The target is the PTS transporter subunit EIIA from a Gammaproteobacteria bacterium: MRTKASSPEPEAREDAAVSLDGILDPDRVLCDVHASSKKHALDMLSEVLASGEQPLQKLEVFNCLVSRERLGSTAIGSAVAIPHARIDQVSDLRAAFVRFDKPVAFDAADGQPVRFLFGLLVPPGDEQMHLRMLSTIARMLSRDLFRDSLLEAPDADALYEILVNFDPSDTGDDAPDHS

The starting binder is a 94-residue minibinder: SDEEELGKLRFLVADSAFINLFKFFVTGDPKYAKETMDLFREALNKYLEKKASKESIKILIDMMIDFLEKFRDLSKDEELKKEIDELIEELKKY

Backbone model:
């Protein structure tokens, strides 16, 4: 008997959205990609994010990602960048992942060029959930052993499996090396 | 509208603070904490200038204190911790 439906709205529950399976499509995971510059990398990422099911205008995605990046590089260190932008035309979080064949300069905080790019398009609303998803992605990619497994992955299918099987409840002690 | 613009500002501020928190975690460079503190002061000034509601100011303040506590916990610099604590105490007056 469910007479106590006065509980909070389900979509307002701040689910951790911790599984990438719901936001990362296998067709949006690429490995051994070549990019000649930060701008080229964002352009390629925009194409991946805009194409496929529920397509977007690539140029609009690119402009939004560049506009966000101009506020401060999303290269957080340890060869990782998490370019992201709010896009009114998406109804759900949409992600893409790229492993480069060679590191790309991204104005990273630690001066390291970027090997991994995790792109995220964010729908309007629920800012707290979006920040928690960004936090989950950044923590996942900050783990040395996790990044080692991404480097060792033989192809895009293996990369996808590693990413979607990450358990965000794992607190992990493998913090980035400061030295 | 002003309320819509203030909401967009709060999102941008939170997003920038988040990125700076991770840059601070990775590098230990106090400039990322200080940039965030400056950003927070500017955002609060904008809310006050636009005469934001008490509810909107409280939402902004609560978000900013939450980030500042994280920066303080990560800091190895006692002078930086003191600066962070001073801003937290100032924000609590609102």
């Amino acid at each position: 008997m469910r007479t106590k439906a006065s509980s909070p709205e389900p979509e307002a529950r701040e689910d951790a959205a911790v599984s990438l399976d719901g936001i990362l499509d296998p067709d949006r995971v690429l490995c051994d990609v070549h990019a000649s510059s930060k701008k080229h990398a964002l352009d390629m990422l925009s194409e991946v994010l805009a194409s496929g099911e529920q397509p977007l205008q690539k140029l609009e995605v690119f402009n939004c990602l560049v506009s966000r990046e101009r506020l401060g590089s999303t290269a957080i260190g340890s060869a990782v960048a998490i370019p992201h932008a709010r896009i009114d035309q998406v109804s759900d979080l949409r992600a893409a992942f790229v492993r480069f064949d060679k590191p790309v300069a991204f104005d990273a905080a630690d001066g390291q060029p970027v090997r991994f790019l995790f792109g995220l398009l964010v729908p309007p609303g629920d800012e707290q959930m979006h920040l928690r998803m960004l936090s989950t992605i950044a923590r996942m990619l900050s783990r040395d052993l996790f990044r080692d497994s991404l480097l060792e992955a033989p192809d895009a299918d293996a990369l996808y499996e590693i990413l979607v099987n990450f358990d965000p409840s794992d607190t992990g002690d493998d913090a980035p090396d400061h030295s | 509208s002003d309320e819509e613009e203030l909401g967009k500002l709060r999102f941008l501020v939170a997003d920038s603070a988040f990125i700076n928190l991770f840059k601070f975690f990775v590098t230990g460079d106090p400039k990322y904490a200080k940039e965030t503190m400056d950003l927070f002061r500017e955002a609060l000034n904008k809310y006050l200038e636009k005469k934001a509601s008490k509810e909107s100011i409280k939402i902004l303040i609560d978000m900013m204190i939450d980030f500042l506590e994280k920066f303080r916990d990560l800091s190895k610099d006692e002078e930086l911790k003191k600066e962070i604590d001073e801003l937290i105490e100032e924000l609590k007056k609102y």

The site spans helices, strands and loops of the target, and the binder meets it mainly through helix 1. Binder Arg10 and Phe11 contact target Glu127, and binder Asp15 pairs with target Arg68 and His84. Binder Phe18, Ile19 and Phe22 cover a largely nonpolar patch that includes target Ile76, Ile82, Leu134 and Ala138. Every structure and binding outcome here is computed, and none is measured.

Each design is made from the baseline, the best sequence up to that point, and compared with it.

## Design 1: F22Q/V26I

The predicted effect of F22Q/V26I on binding is detrimental. In the baseline, binder Phe22 rests against target Ile76, Ala138 and Arg139, while binder Val26 only grazes the target. The variant cannot be placed reliably. Trading a ring for a polar amide may cost nonpolar packing, but the two substitutions are not separated, and neither is kept.

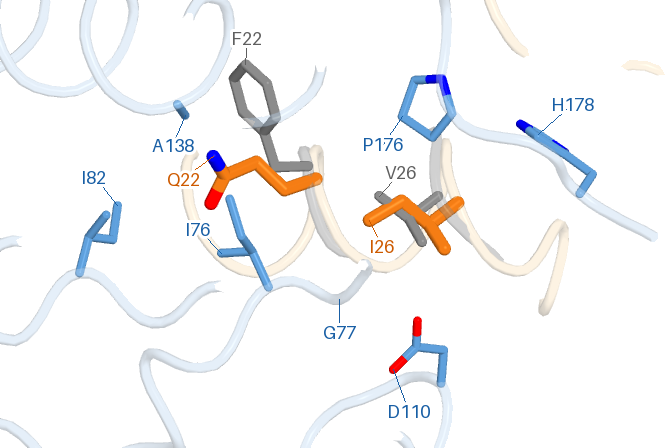
F22Q/V26I laid onto the baseline pose, with old side chains gray, new ones orange and target residues, including Ile76 and Ala138, blue. In every panel, a dashed line is a polar contact in that particular model; only those that persist from model to model count as bonds in the text.

## Design 2: F11K/I19N

The F11K/I19N variant's modelled grip is far looser than before. Binder Phe11 lies against target Glu127 in the baseline, and binder Ile19 against target Ile82 and His84. No dependable pose emerges, perhaps because the new charged and polar groups are costly to remove from water. The baseline stands.

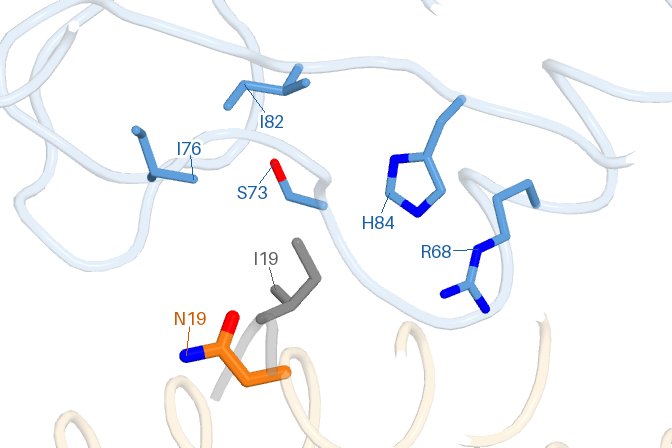
I19N near target Ile76, Ile82 and His84.

## Design 3: R10F/A14G

R10F/A14G appears strongly beneficial to predicted binding and becomes the baseline. Binder position 10 trades a salt bridge to target Glu127 for ring packing against target Glu127, Gln128 and Leu131. Binder Gly14, like the alanine, only brushes that leucine.

The pose shifts: binder Phe11 gains target Val122 and Leu131, and binder Lys8 reaches target Arg86. Broader packing plausibly outweighs the lost charge pair, though removing the alanine's methyl may also help the helix settle.

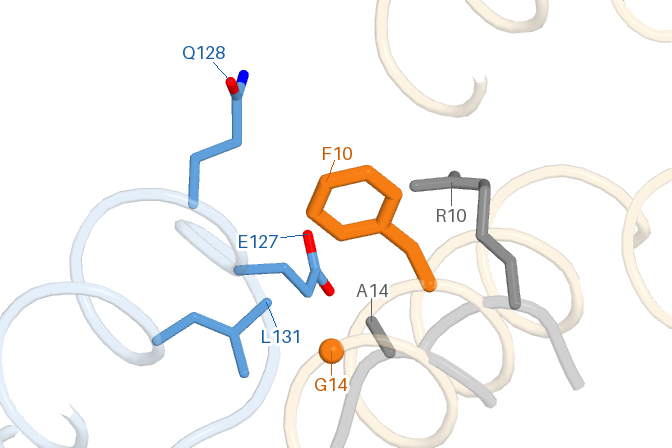
R10F/A14G beside target Glu127, Gln128 and Leu131.

## Design 4: L12F

After L12F, the binder is predicted to hold on about as tightly as the baseline does. The ring turns a glancing contact with target Leu71 into fuller packing. Elsewhere, binder Leu21 gains target Pro176, while binder Tyr32 loses target Ala109. An added contact need not improve a design, and Leu12 stays.

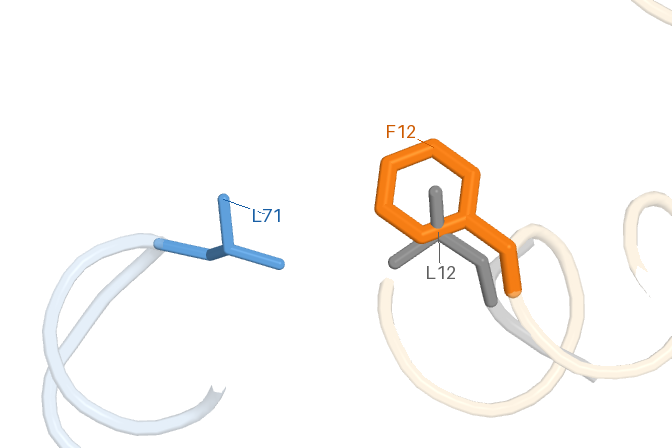
L12F next to target Leu71.

## Design 5: V26N

The computed effect of V26N on binding is neutral. Binder Val26 leans on target Asp110, whereas asparagine hydrogen-bonds to the backbone of target Ile76. One interaction seems to offset the other along these loops, and valine is retained.

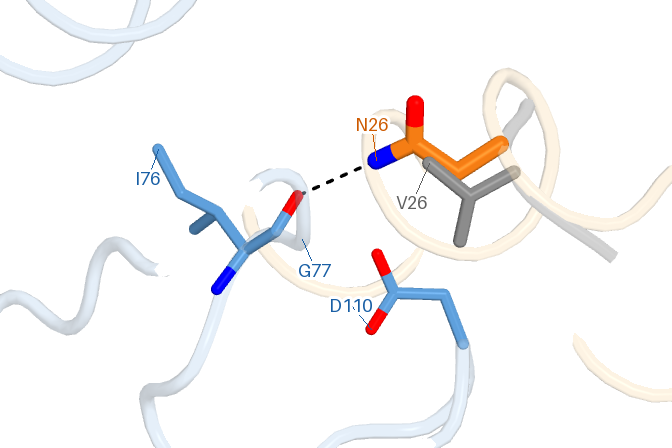
V26N among target Ile76, Gly77 and Asp110.

## Design 6: F11L/F25V

The F11L/F25V variant's predicted grip is much looser, so it is set aside. Binder Phe11 sits among target His84, Arg86, Val122, Glu127, His130 and Leu131, of which leucine keeps only Val122 and Glu127. Binder Val25 loses the ring's contacts with target Pro176 and Asp177, and binder Phe10 comes off target Leu131. Smaller side chains thus thin the packing at both ends of the interface, and either loss could matter.

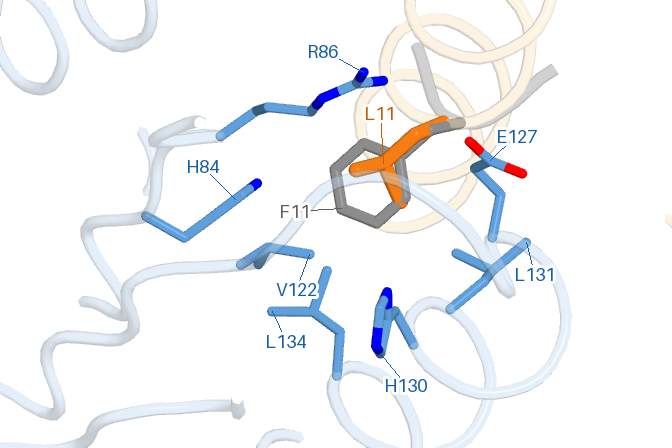
F11L with target Arg86, Val122, Glu127 and His130.

## Design 7: G7Y/D15E

G7Y/D15E appears highly detrimental to modelled binding and is dropped. In the baseline, binder Gly7 skims target Arg86 and Glu127, while binder Asp15 forms a salt bridge with target Arg68 and a hydrogen bond with target His84. The variant has no trustworthy pose. Glutamate keeps the charge but may carry it too far out, although this pair alone cannot exclude crowding by tyrosine.

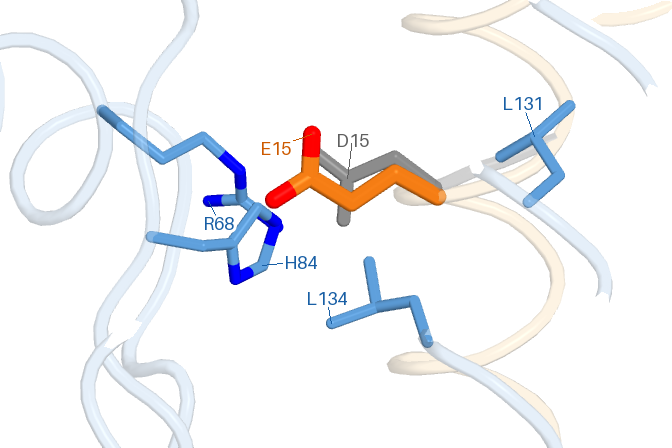
D15E laid onto the baseline pose near target Arg68 and His84.

## Design 8: G14N/T27I

After G14N/T27I, the binder is expected to hold on far more loosely than the baseline, which is retained. Binder Gly14 lies close to target Leu131, and binder Thr27 rests on target Ala109. Either larger side chain might crowd the interface, but without a reliable pose the cause stays open.

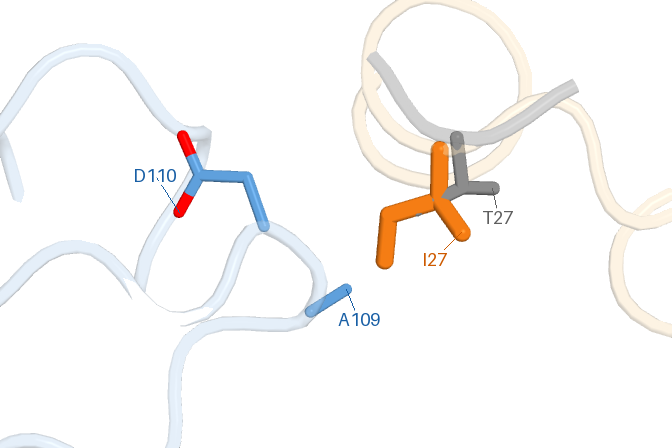
T27I laid onto the baseline pose beside target Ala109 and Asp110.

## Design 9: D15N

The predicted effect of D15N is severely detrimental, and binder Asp15 stays. Asparagine is about the same size and can still form hydrogen bonds, but it lacks the charge for a salt bridge with target Arg68. That loss is the likely explanation, though the variant's placement is too uncertain to confirm it.

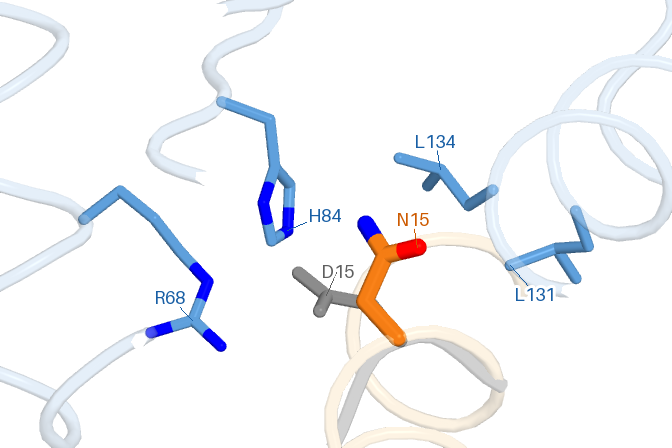
D15N with target Arg68 and His84.

## Design 10: L12D/F22Y

The L12D/F22Y variant's computed grip is tighter than before, and both substitutions carry forward. Binder Tyr22 preserves ring packing on target Ile76, Ala138 and Pro176, reaches target Ala175 and adds a hydrogen bond to the backbone of target Arg139. Binder Asp12 makes no lasting contact, where leucine grazed target Leu71.

Nearby, binder Leu21 and Phe25 gain packing on target Pro176 and Asp174, respectively. The hydrogen bond is a plausible source of the gain, but tyrosine is not tested alone.

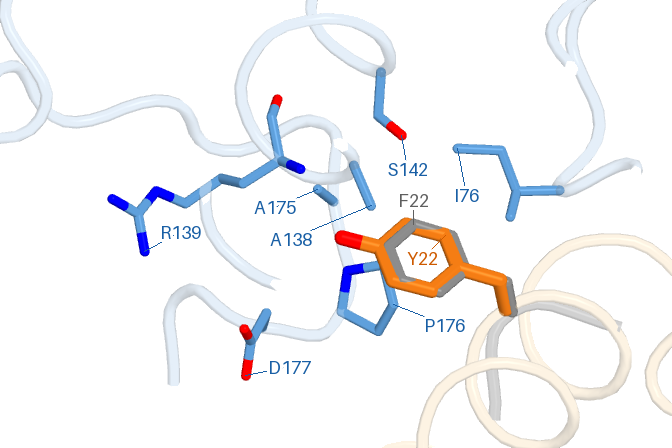
F22Y among target Ile76, Ala138, Arg139 and Pro176.

## Design 11: Y32F

Y32F appears inconsequential for predicted binding and is not adopted. On binder helix 2, either ring makes only marginal contact with target Ala109, suggesting that the hydroxyl contributes little. Binder Phe25 loses target Asp174 without evident cost.

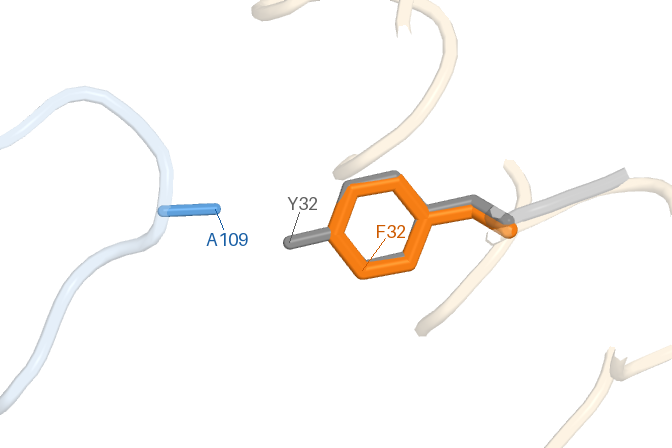
Y32F near target Ala109.

## Design 12: F18I

After F18I, the binder is predicted to hold on more tightly, giving a new baseline. Binder Ile18 keeps target Leu134 and Ser135, gives up target Ile82 and Ala138, and picks up target Leu131.

Its neighbors adjust too: binder Asp15, Ile19 and Tyr22 gain target Leu134, His84 and Ser142, respectively, although binder Phe11 and Phe25 shed some packing. The smaller, branched side chain may let the middle of helix 1 fit better against the target helix.

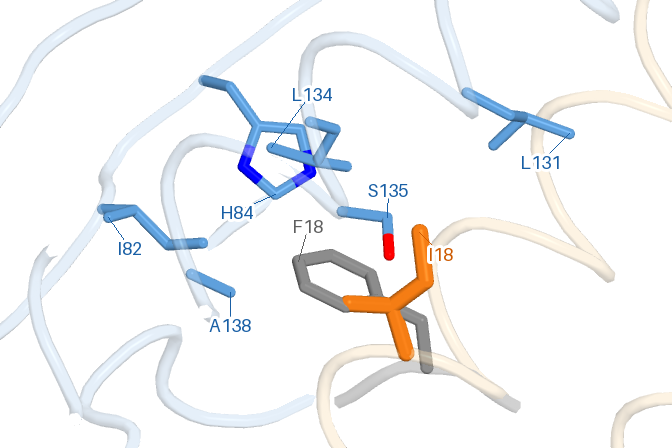
F18I facing target Leu131, Leu134 and Ser135.

## Design 13: G7Y

The modelled effect of G7Y is neutral, so glycine remains. Despite its bulk, binder Tyr7 still only skims target Arg86 and Glu127. Elsewhere, binder Ile19 and Lys23 gain target Ile76, while binder Tyr22 loses its hydrogen bond. This tolerance points toward D15E as the problem in design 7, although the baseline has since changed.

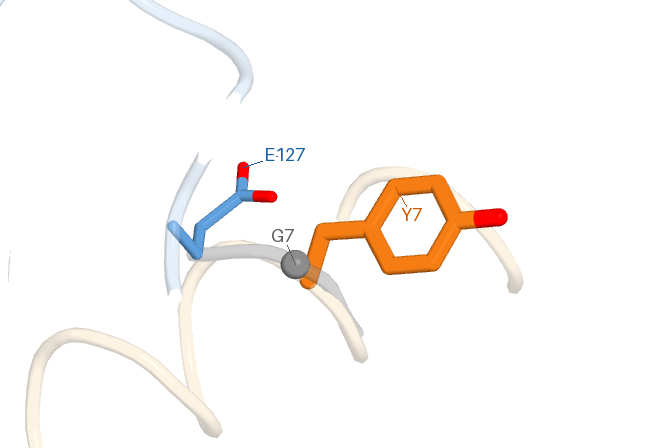
G7Y beside target Glu127.

## Design 14: F11Y/Y32F

The F11Y/Y32F variant's predicted grip is no tighter or looser than before. Binder Tyr11 keeps the same target partners as phenylalanine (Arg86, Val122, Glu127, His130 and Leu131), and binder Phe32 still meets target Ala109. The rings seem to matter more than the hydroxyls. Neither substitution is kept.

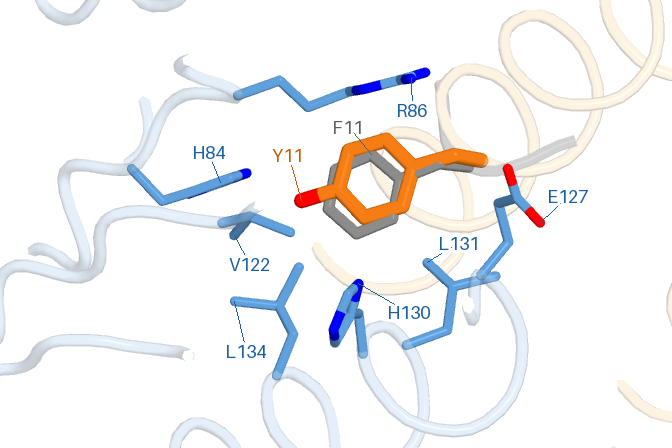
F11Y among target Arg86, Val122, Glu127, His130 and Leu131.

## Design 15: K8F/D12T

K8F/D12T appears to make little difference to computed binding, leaving the baseline unchanged. Binder Phe8 lies along target Arg86 as lysine does. Binder Thr12 has no stable contact, where aspartate just reaches that arginine. Both positions behave like a tolerant rim of the interface.

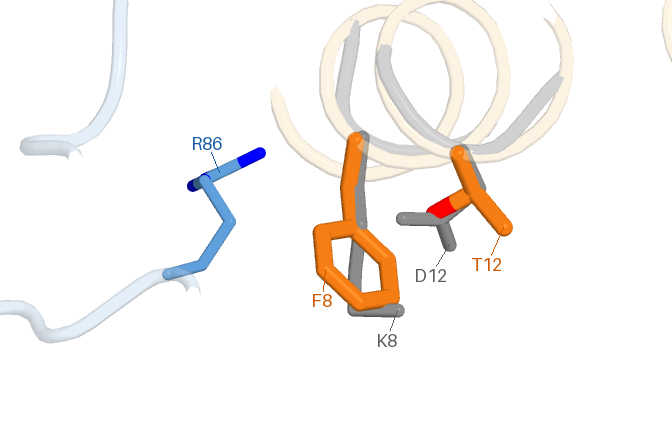
K8F/D12T near target Arg86.

## Design 16: F11I

After F11I, the binder is expected to hold on far more loosely than the baseline does. Binder Ile11 retains target Glu127, His130 and Leu131 but loses target Arg86 and Val122. The pose shifts, and despite some new contacts, binder Phe10 leaves target Gln128 and binder Tyr22 loses its hydrogen bond. Hydrophobicity alone seems insufficient without a ring's reach, so Phe11 stays.

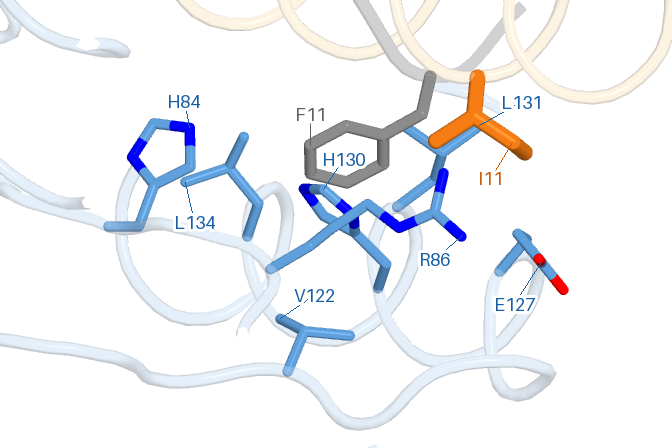
F11I with target Arg86, Val122, His130 and Leu131.

## Design 17: G7D/F10R

The predicted effect of G7D/F10R is strongly detrimental, and the pair is discarded. Binder Arg10 loses the ring's packing on target Glu127, Gln128 and Leu131 without recovering its original salt bridge. Binder Asp7 finds no steady partner, and the pose shifts. This fits a role for the ring, though repulsion between the new aspartate and target Glu127 may contribute.

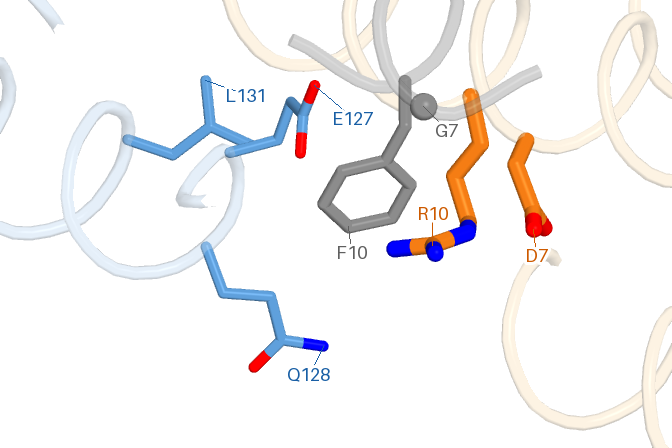
G7D/F10R beside target Glu127, Gln128 and Leu131.

## Design 18: F11K/I19M

The F11K/I19M variant's modelled grip is far looser, and the baseline stands. Lysine removes the ring at binder position 11 and could bring positive charge near target Arg86. Flexible methionine replaces binder Ile19, which rests on target Thr74, Ile82 and His84. No reliable pose results; design 16 makes the missing ring a likely cause without clearing methionine.

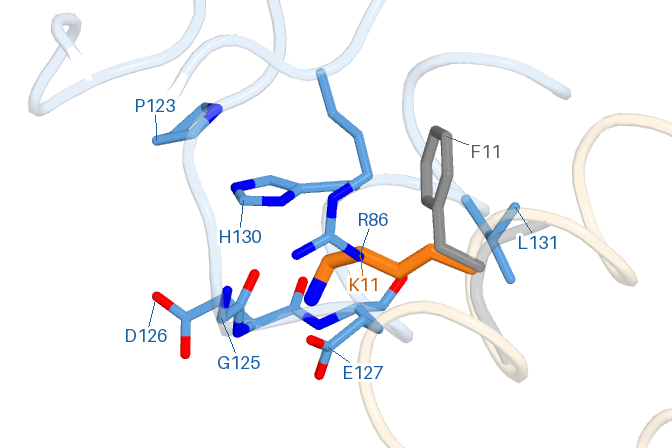
F11K laid onto the baseline pose near target Arg86, Glu127 and His130.

## What the target favors

The best design overall is design 12, which carries R10F/L12D/A14G/F18I/F22Y and is predicted to bind far better than the start: SDEEELGKLFFDVGDSAIINLYKFFVTGDPKYAKETMDLFREALNKYLEKKASKESIKILIDMMIDFLEKFRDLSKDEELKKEIDELIEELKKY

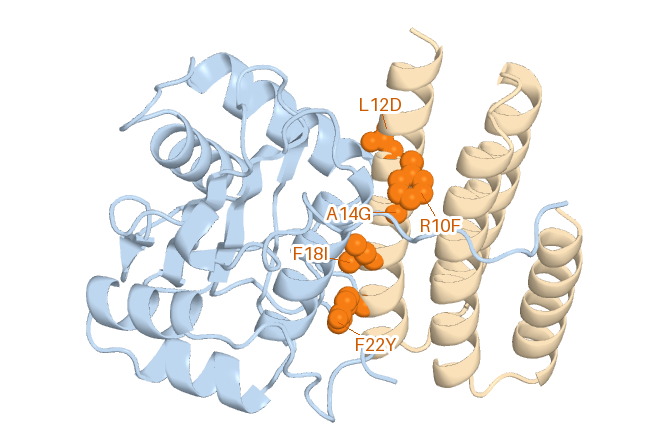
The final complex, with the target pale blue, the binder pale orange and side chains that differ from the start as orange spheres.

The predictions favor a binder helix with aromatic packing on either side of a central charge pair. At binder position 11, phenylalanine or tyrosine spans target Arg86, Val122 and His130. Binder Asp15 supplies the short, charged side chain for target Arg68 and His84, and isoleucine is preferred to phenylalanine at binder position 18.

Paired substitutions give less direct support to binder Phe10 against target Leu131, a small residue at 14, and binder Tyr22 bonded to the backbone of target Arg139. The same caution applies to keeping binder Ile19, Phe25 and Thr27. Binder positions 7, 8, 12, 26 and 32 accept at least some change.

The predictions argue most clearly against removing the ring at binder position 11 or neutralizing binder Asp15. More tentatively, they disfavor lengthening that aspartate, enlarging position 14, or giving up the binder's rings at 10, 22 and 25.